# Changing a nanobody's side chains against a Pseudomonas glutamate 5-kinase

The target is a Pseudomonas protein annotated as glutamate 5-kinase, and the chain used here may be a single domain of it.

Target sequence: MGMRDDIQSELAEAFDDDLADAVSQVTGSYTGPGVFDPLTETTTAETIVYTGRGVISGFKVERIDGANIKSGDARCVILSNEISAVPDVGHRFSADGTNYTVHSVSPDPAGATYQLHLRRA

The binder is a nanobody with this starting sequence: DVQLVESGGGSVQAGGSLRLSCAASGKTSSINSVGWFRQAPGKEREGVAAGLTLYGLTYYADSVKGRFTVSLDNAENTVYLQMNSLKPEDTALYYCAADSSHTLDLRKLEKADYWGQGTQVTVSS

Predicted complex (target, then binder):
Amino acid sequence: MGMRDDIQSELAEAFDDDLADAVSQVTGSYTGPGVFDPLTETTTAETIVYTGRGVISGFKVERIDGANIKSGDARCVILSNEISAVPDVGHRFSADGTNYTVHSVSPDPAGATYQLHLRRA
Amino acid sequence: DVQLVESGGGSVQAGGSLRLSCAASGKTSSINSVGWFRQAPGKEREGVAAGLTLYGLTYYADSVKGRFTVSLDNAENTVYLQMNSLKPEDTALYYCAADSSHTLDLRKLEKADYWGQGTQVTVSS
Repeated sequence: MGMRDDIQSELAEAFDDDLADAVSQVTGSYTGPGVFDPLTETTTAETIVYTGRGVISGFKVERIDGANIKSGDARCVILSNEISAVPDVGHRFSADGTNYTVHSVSPDPAGATYQLHLRRA
Repeated sequence: DVQLVESGGGSVQAGGSLRLSCAASGKTSSINSVGWFRQAPGKEREGVAAGLTLYGLTYYADSVKGRFTVSLDNAENTVYLQMNSLKPEDTALYYCAADSSHTLDLRKLEKADYWGQGTQVTVSS
């Protein structure tokens, strides 16, 4: 069993139990690539939606500088095997009734998670 | 092998704050989960808080939630426990523990491979 699978299994267990109070249902969305209709010469784009669960947390007050990290920013950790699309900068993102935009996505060398920096919309 | 050394203990008045450090040395790449435990005289050791080194996820026992904060400095191989709003019942010998699992379950971490020698925290009324 690979390292990614092991990490994802242990994190999913934590999401179900020890972290359950911090786990939220999350929804992300973005405007997909357009589909060109050569008969009408128009392009139609659809909103792509993906859902999952993630652990939402804030930033420490000491780290809030009003530029890179703003008041109201949040962090979110999502298991990459639990969602159908890859979160990316600019996606709309909602959790617990709060709307955000994905400000950045931090790398995970193991590929087990997406680690998001969220900014209030 | 991994060695863990706690520091930052001391005496403080109720309502005060202390910051404990747990410095790791040796094969630290094998450490994925770190826990803080405490033991008061005549009591069983109890789990206080846990953290994952790779993902910044943390868990807190109900008795300290909102007052204690775990933070990790992977560059320094150090885990911190910031203890605020201290109460006399927080008086105990505090230990850090670590192993290669990716768990936040304090019951599992109580069986961790590596333990420090502890640092004393005393909170007076």

Residues are numbered sequentially along each chain, not by an antibody scheme. All structures and binding effects described here are computed, and none has been measured.

The site on the target combines helical residues (Ile7, Glu10, Leu11, Glu13), strand residues (Val55, Arg75, Val77, Thr113, Gln115) and loop residues (Asp18, Leu19, Asp108). The nanobody meets it with Tyr55, Leu57 and Tyr59 from its CDR2 loop, and His102, Leu104, Asp105 and Lys108 from CDR3. Each mutant is compared with the parent, meaning the best design so far.

## Y59K

The Y59K mutant is predicted to associate with the target about as readily as the parent. In CDR2, Tyr59 rests against the target's Asp18. Lysine keeps that contact and adds a salt bridge. Pairing charges looks attractive, but both groups must shed some water to meet, which may cancel the benefit. Tyr59 stays.

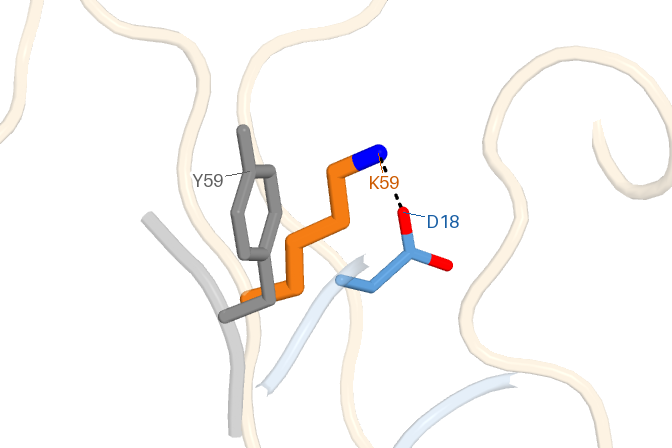
Y59K beside the target's Asp18, with the old side chain in gray, the new one in orange and target residues in blue. Only one of the repeated predictions is pictured each time, with dashes for its possible hydrogen bonds; the discussion ignores those that don't recur across predictions.

## L57Y

Set against the target, L57Y shows a large loss in predicted affinity. The nanobody's Leu57, in CDR2, nestles against a hydrophobic patch formed by the target's Leu19, Val55 and Val77. With tyrosine, no reliable bound arrangement emerges, so there are no new contacts to inspect. A long, rigid ring tipped with a hydroxyl is plausibly a poor fit here. The change is dropped.

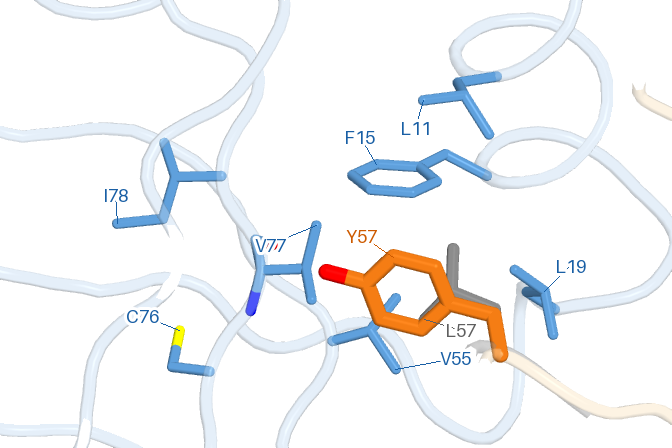
L57Y overlaid on the parent's pose, near the target's Leu11, Phe15, Leu19, Val55 and Val77.

## G56P

Compared with the parent, the G56P mutant is expected to bind tighter. Gly56, in CDR2, only grazes the target's Arg75, whereas proline lies against both Arg75 and Val77. Its ring supplies nonpolar surface where glycine has no side chain. It also restricts the backbone, which may lower the cost of ordering the loop on binding. This mutant becomes the parent.

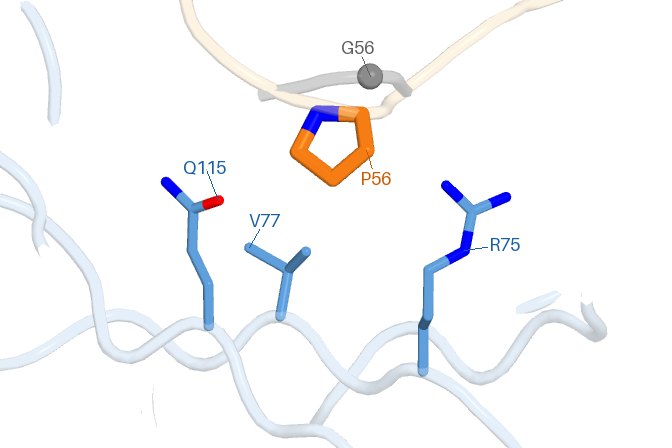
G56P with the target's Arg75, Val77 and Gln115.

## D105S

D105S appears beneficial to predicted binding. Asp105, in CDR3, holds a negative charge near the target's Glu13 and Asp18, which are also negative. Serine is small and neutral, and merely brushes Asp18. The gain therefore probably comes from relieving repulsion, showing that a change can help without forming a new bond. Ser105 is carried forward with Pro56.

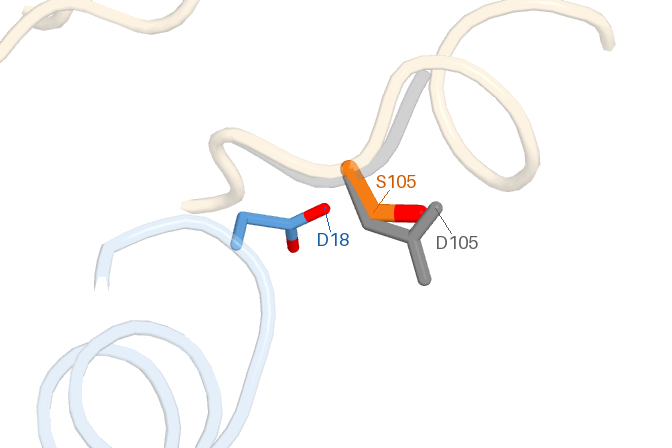
D105S next to the target's Asp18.

## L57Y with Pro56 and Ser105

On this updated parent, the L57Y mutant is predicted to associate far less readily. Leu57 still sits against the target's Leu19, Val55 and Val77, and tyrosine again leaves the complex without a dependable model. The same result in both backgrounds suggests a problem local to this position. Leucine is retained.

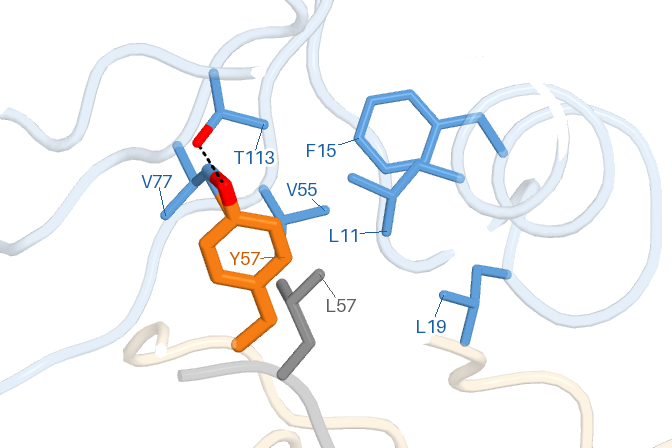
L57Y among the target's Leu11, Phe15, Leu19, Val55, Val77 and Thr113.

## S105Q

S105Q brings a loss in computed affinity. Where Ser105 skims the target's Asp18, the longer glutamine reaches Glu13, Asp17 and Asp18 but touches each only lightly.

Other contacts shift too. The nanobody's Leu57 gains contact with the target's Leu11, and its Lys108 gains a salt bridge to the target's Glu10, while its His102 loses a backbone hydrogen bond to Glu10. Glutamine may be nudging CDR3 out of position. Removing the charge at 105 seems to be only part of the story, with small size also mattering. Serine stays.

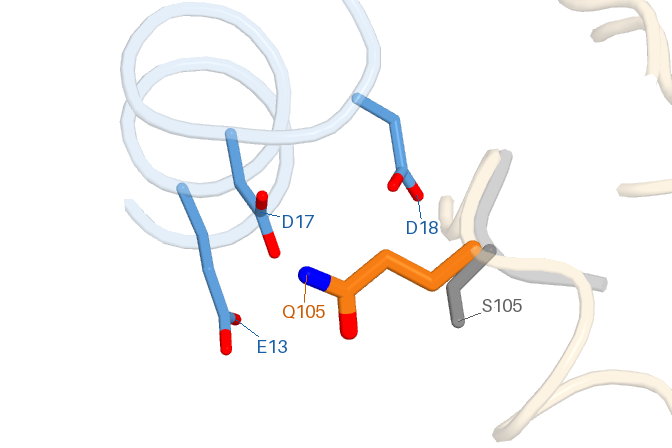
S105Q near the target's Glu13, Asp17 and Asp18.

## L54D

Next to the parent, the L54D mutant is predicted to bind much more weakly. Leu54, in CDR2, makes only glancing contact with the target's Gln115, and the aspartate version cannot be placed on the target with confidence. So light a contact does not explain so large a loss. Leucine might support the loop's shape, or a negative charge might be unwelcome near this acidic target. Leu54 is kept.

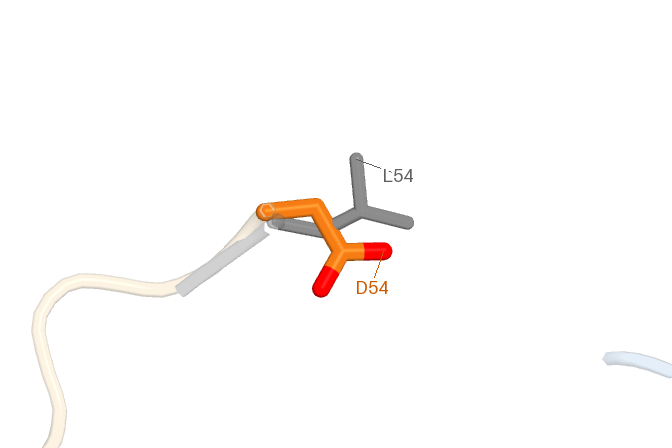
L54D, with no target residue close enough to be drawn.

## L57M

L57M appears detrimental to binding in the prediction. Methionine preserves leucine's contacts with the target's Leu19, Val55 and Val77 and also reaches Leu11. Touching more of the target does not guarantee a better fit. Methionine's flexible, unbranched chain may cost more to hold still and fill the space less snugly. The parent is unchanged.

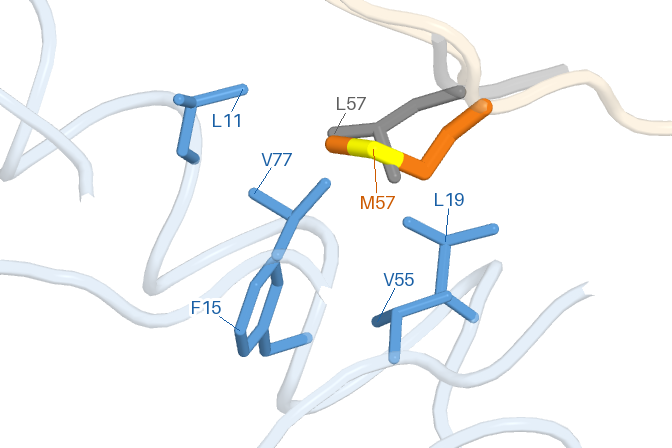
L57M amid the target's Leu11, Phe15, Leu19, Val55 and Val77.

## L57T

The L57T mutant is expected to associate far less readily than the parent. Leucine's packing against the target's Leu19, Val55 and Val77 gives way to a complex too uncertain to interpret. Threonine is shorter and partly polar, so it probably leaves the patch poorly covered. Together with tyrosine and methionine, it suggests that this spot selects for size and shape as well as hydrophobicity. Leu57 remains.

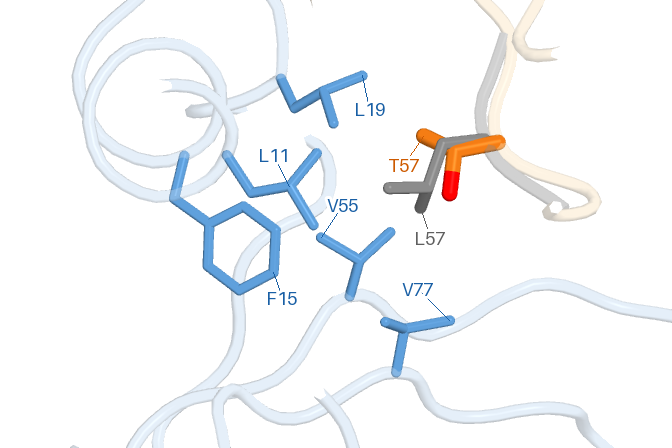
L57T superimposed on the parent's pose, with the target's Leu11, Phe15, Leu19, Val55 and Val77.

## S101P

Modelled with the target, S101P shows a gain in affinity. Serine and proline at this CDR3 position both just graze the target's Glu10, so the contacts do not account for the improvement. One possibility is that proline steadies the backbone beside the nanobody's His102, which engages the target's helix. Pro101 joins Pro56 and Ser105 in the new parent.

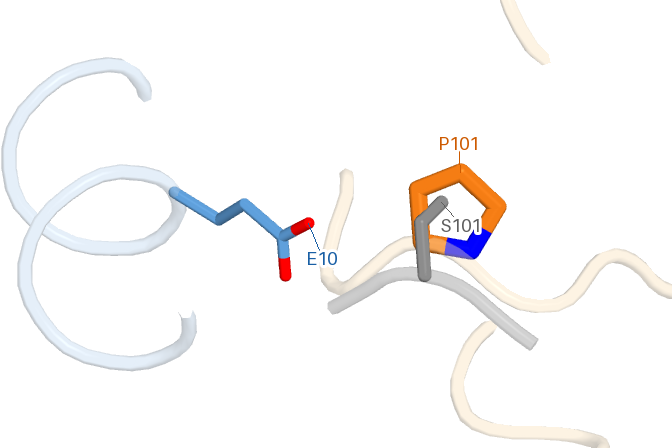
S101P beside the target's Glu10.

## L104K

Relative to the parent, the L104K mutant is predicted to bind far more weakly. Leu104, in CDR3, leans on the target's Leu19, and with lysine no trustworthy pose is found. A positive charge might seem suited to the target's nearby Asp18, but this residue's actual partner is nonpolar. Trading that hydrophobic contact for a charge that prefers water is the likely cost. Leu104 stays.

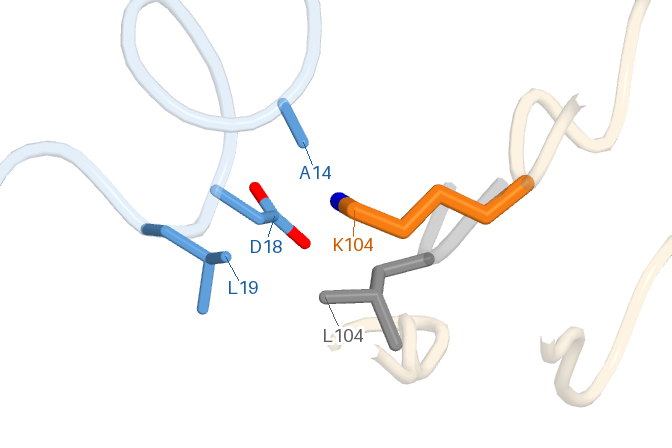
L104K near the target's Ala14, Asp18 and Leu19.

## Y59F

Y59F appears to matter little for predicted binding. Phenylalanine rests against the target's Asp18 just as tyrosine does, suggesting that the hydroxyl contributes little. Since lysine also performs about the same, this looks like a tolerant position. The parent keeps Tyr59.

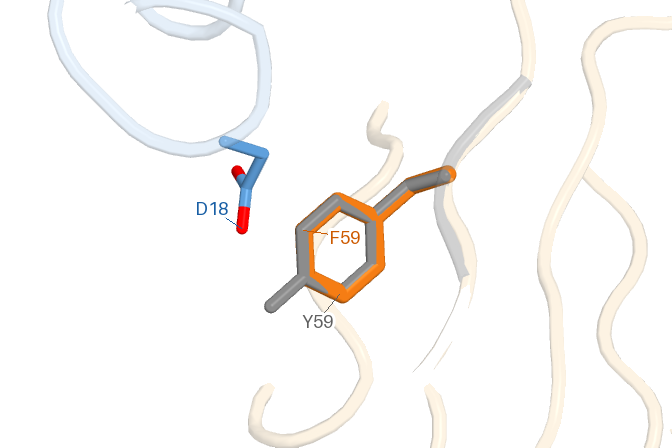
Y59F alongside the target's Asp18.

## Y55N

The Y55N mutant is predicted to associate much less readily than the parent. Tyr55, in CDR2, packs against the target's Ile7, Leu11, Asp108 and Thr113, and in this parent it also hydrogen-bonds to Asp108. The asparagine version yields no convincing complex. Asparagine can form hydrogen bonds, but it probably lacks the reach and broad nonpolar face needed to span these residues. The change is discarded.

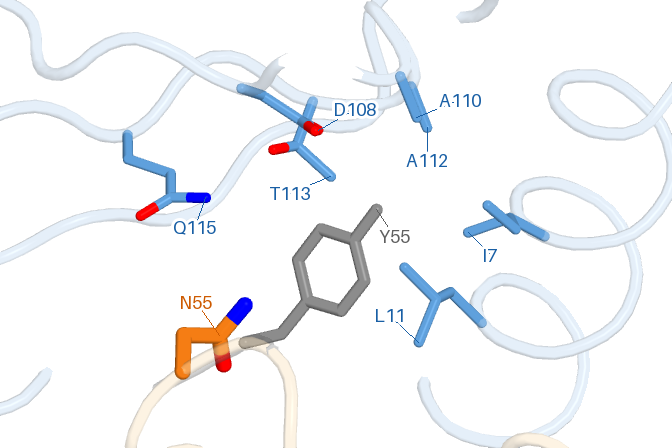
Y55N laid over the parent's pose, with target residues including Ile7, Leu11, Asp108 and Thr113.

## H102K

H102K produces a large drop in computed affinity. His102, in CDR3, lies against the target's Ile7 and Glu10, and is hydrogen-bonded to Glu10 through both a backbone and a side-chain interaction. Lysine could in principle pair with that glutamate, yet the mutant's placement is unresolved. Histidine's compact ring probably combines packing and bonding geometry in a way that a flexible charged chain cannot. His102 is retained.

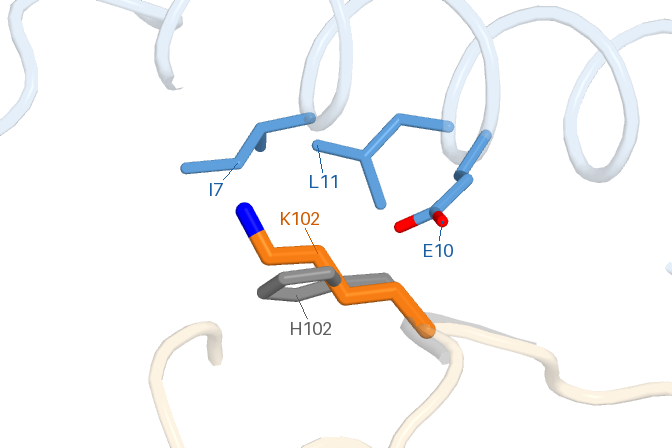
H102K overlaid on the parent's pose, near the target's Ile7, Glu10 and Leu11.

## P56A

Against the parent, the P56A mutant is expected to bind more weakly. In this parent Pro56 packs against the target's Val77, while alanine contacts Arg75 instead. Elsewhere, the nanobody's Tyr55 picks up the target's Gln115, and its Thr69 picks up the target's Lys60, without making up the difference. Proline's advantage over both glycine and alanine may reflect its contact with Val77, its stiffer backbone, or both. Pro56 stays.

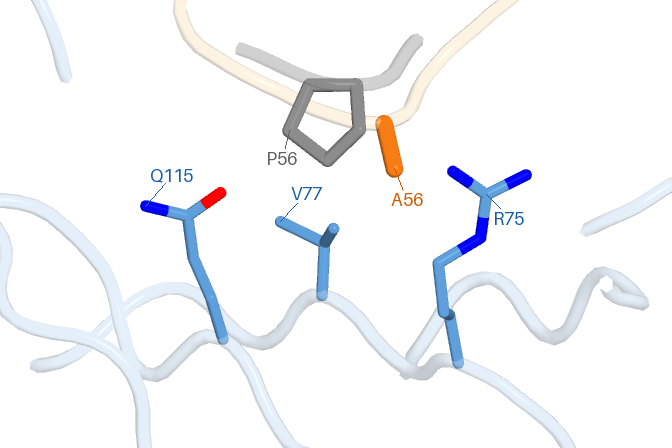
P56A with the target's Arg75, Val77 and Gln115.

## The resulting design

The best design carries G56P, S101P and D105S. It is predicted to bind far better than the starting nanobody, though its modelled interface is only moderately certain.

Final sequence: DVQLVESGGGSVQAGGSLRLSCAASGKTSSINSVGWFRQAPGKEREGVAAGLTLYPLTYYADSVKGRFTVSLDNAENTVYLQMNSLKPEDTALYYCAADSPHTLSLRKLEKADYWGQGTQVTVSS

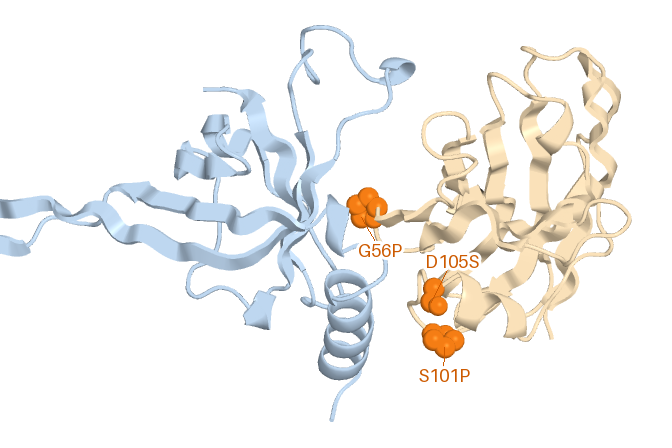
The whole final complex, with the target in pale blue, the nanobody in pale orange and the side chains changed by G56P, S101P and D105S as orange spheres.

## What this target wants from a binder

The predictions favor a closely fitted hydrophobic core with well-placed hydrogen bonds. In CDR2, that means tyrosine at 55 to span the target's Ile7, Leu11 and Thr113 and bond to its Asp108, and leucine at 57 to fit its Leu19, Val55 and Val77. In CDR3, it means histidine at 102 against the target's Ile7 and Glu10, and leucine at 104 against its Leu19. The nanobody's Lys108 forms a salt bridge with the target's Glu13, although no mutant tests its importance.

Around that core, the predictions favor proline at binder positions 56 and 101, leucine over aspartate at 54, and a small neutral residue such as serine at 105. Position 59 accepts tyrosine, phenylalanine or lysine about equally.

They disfavor a negative charge or a longer glutamine at 105, a small polar residue at 55, and bulkier, shorter or more flexible replacements at 57. They also argue against adding lysine at 102 or 104 simply because the target is acidic, since preserving the local fit appears to matter more there than offering an opposite charge.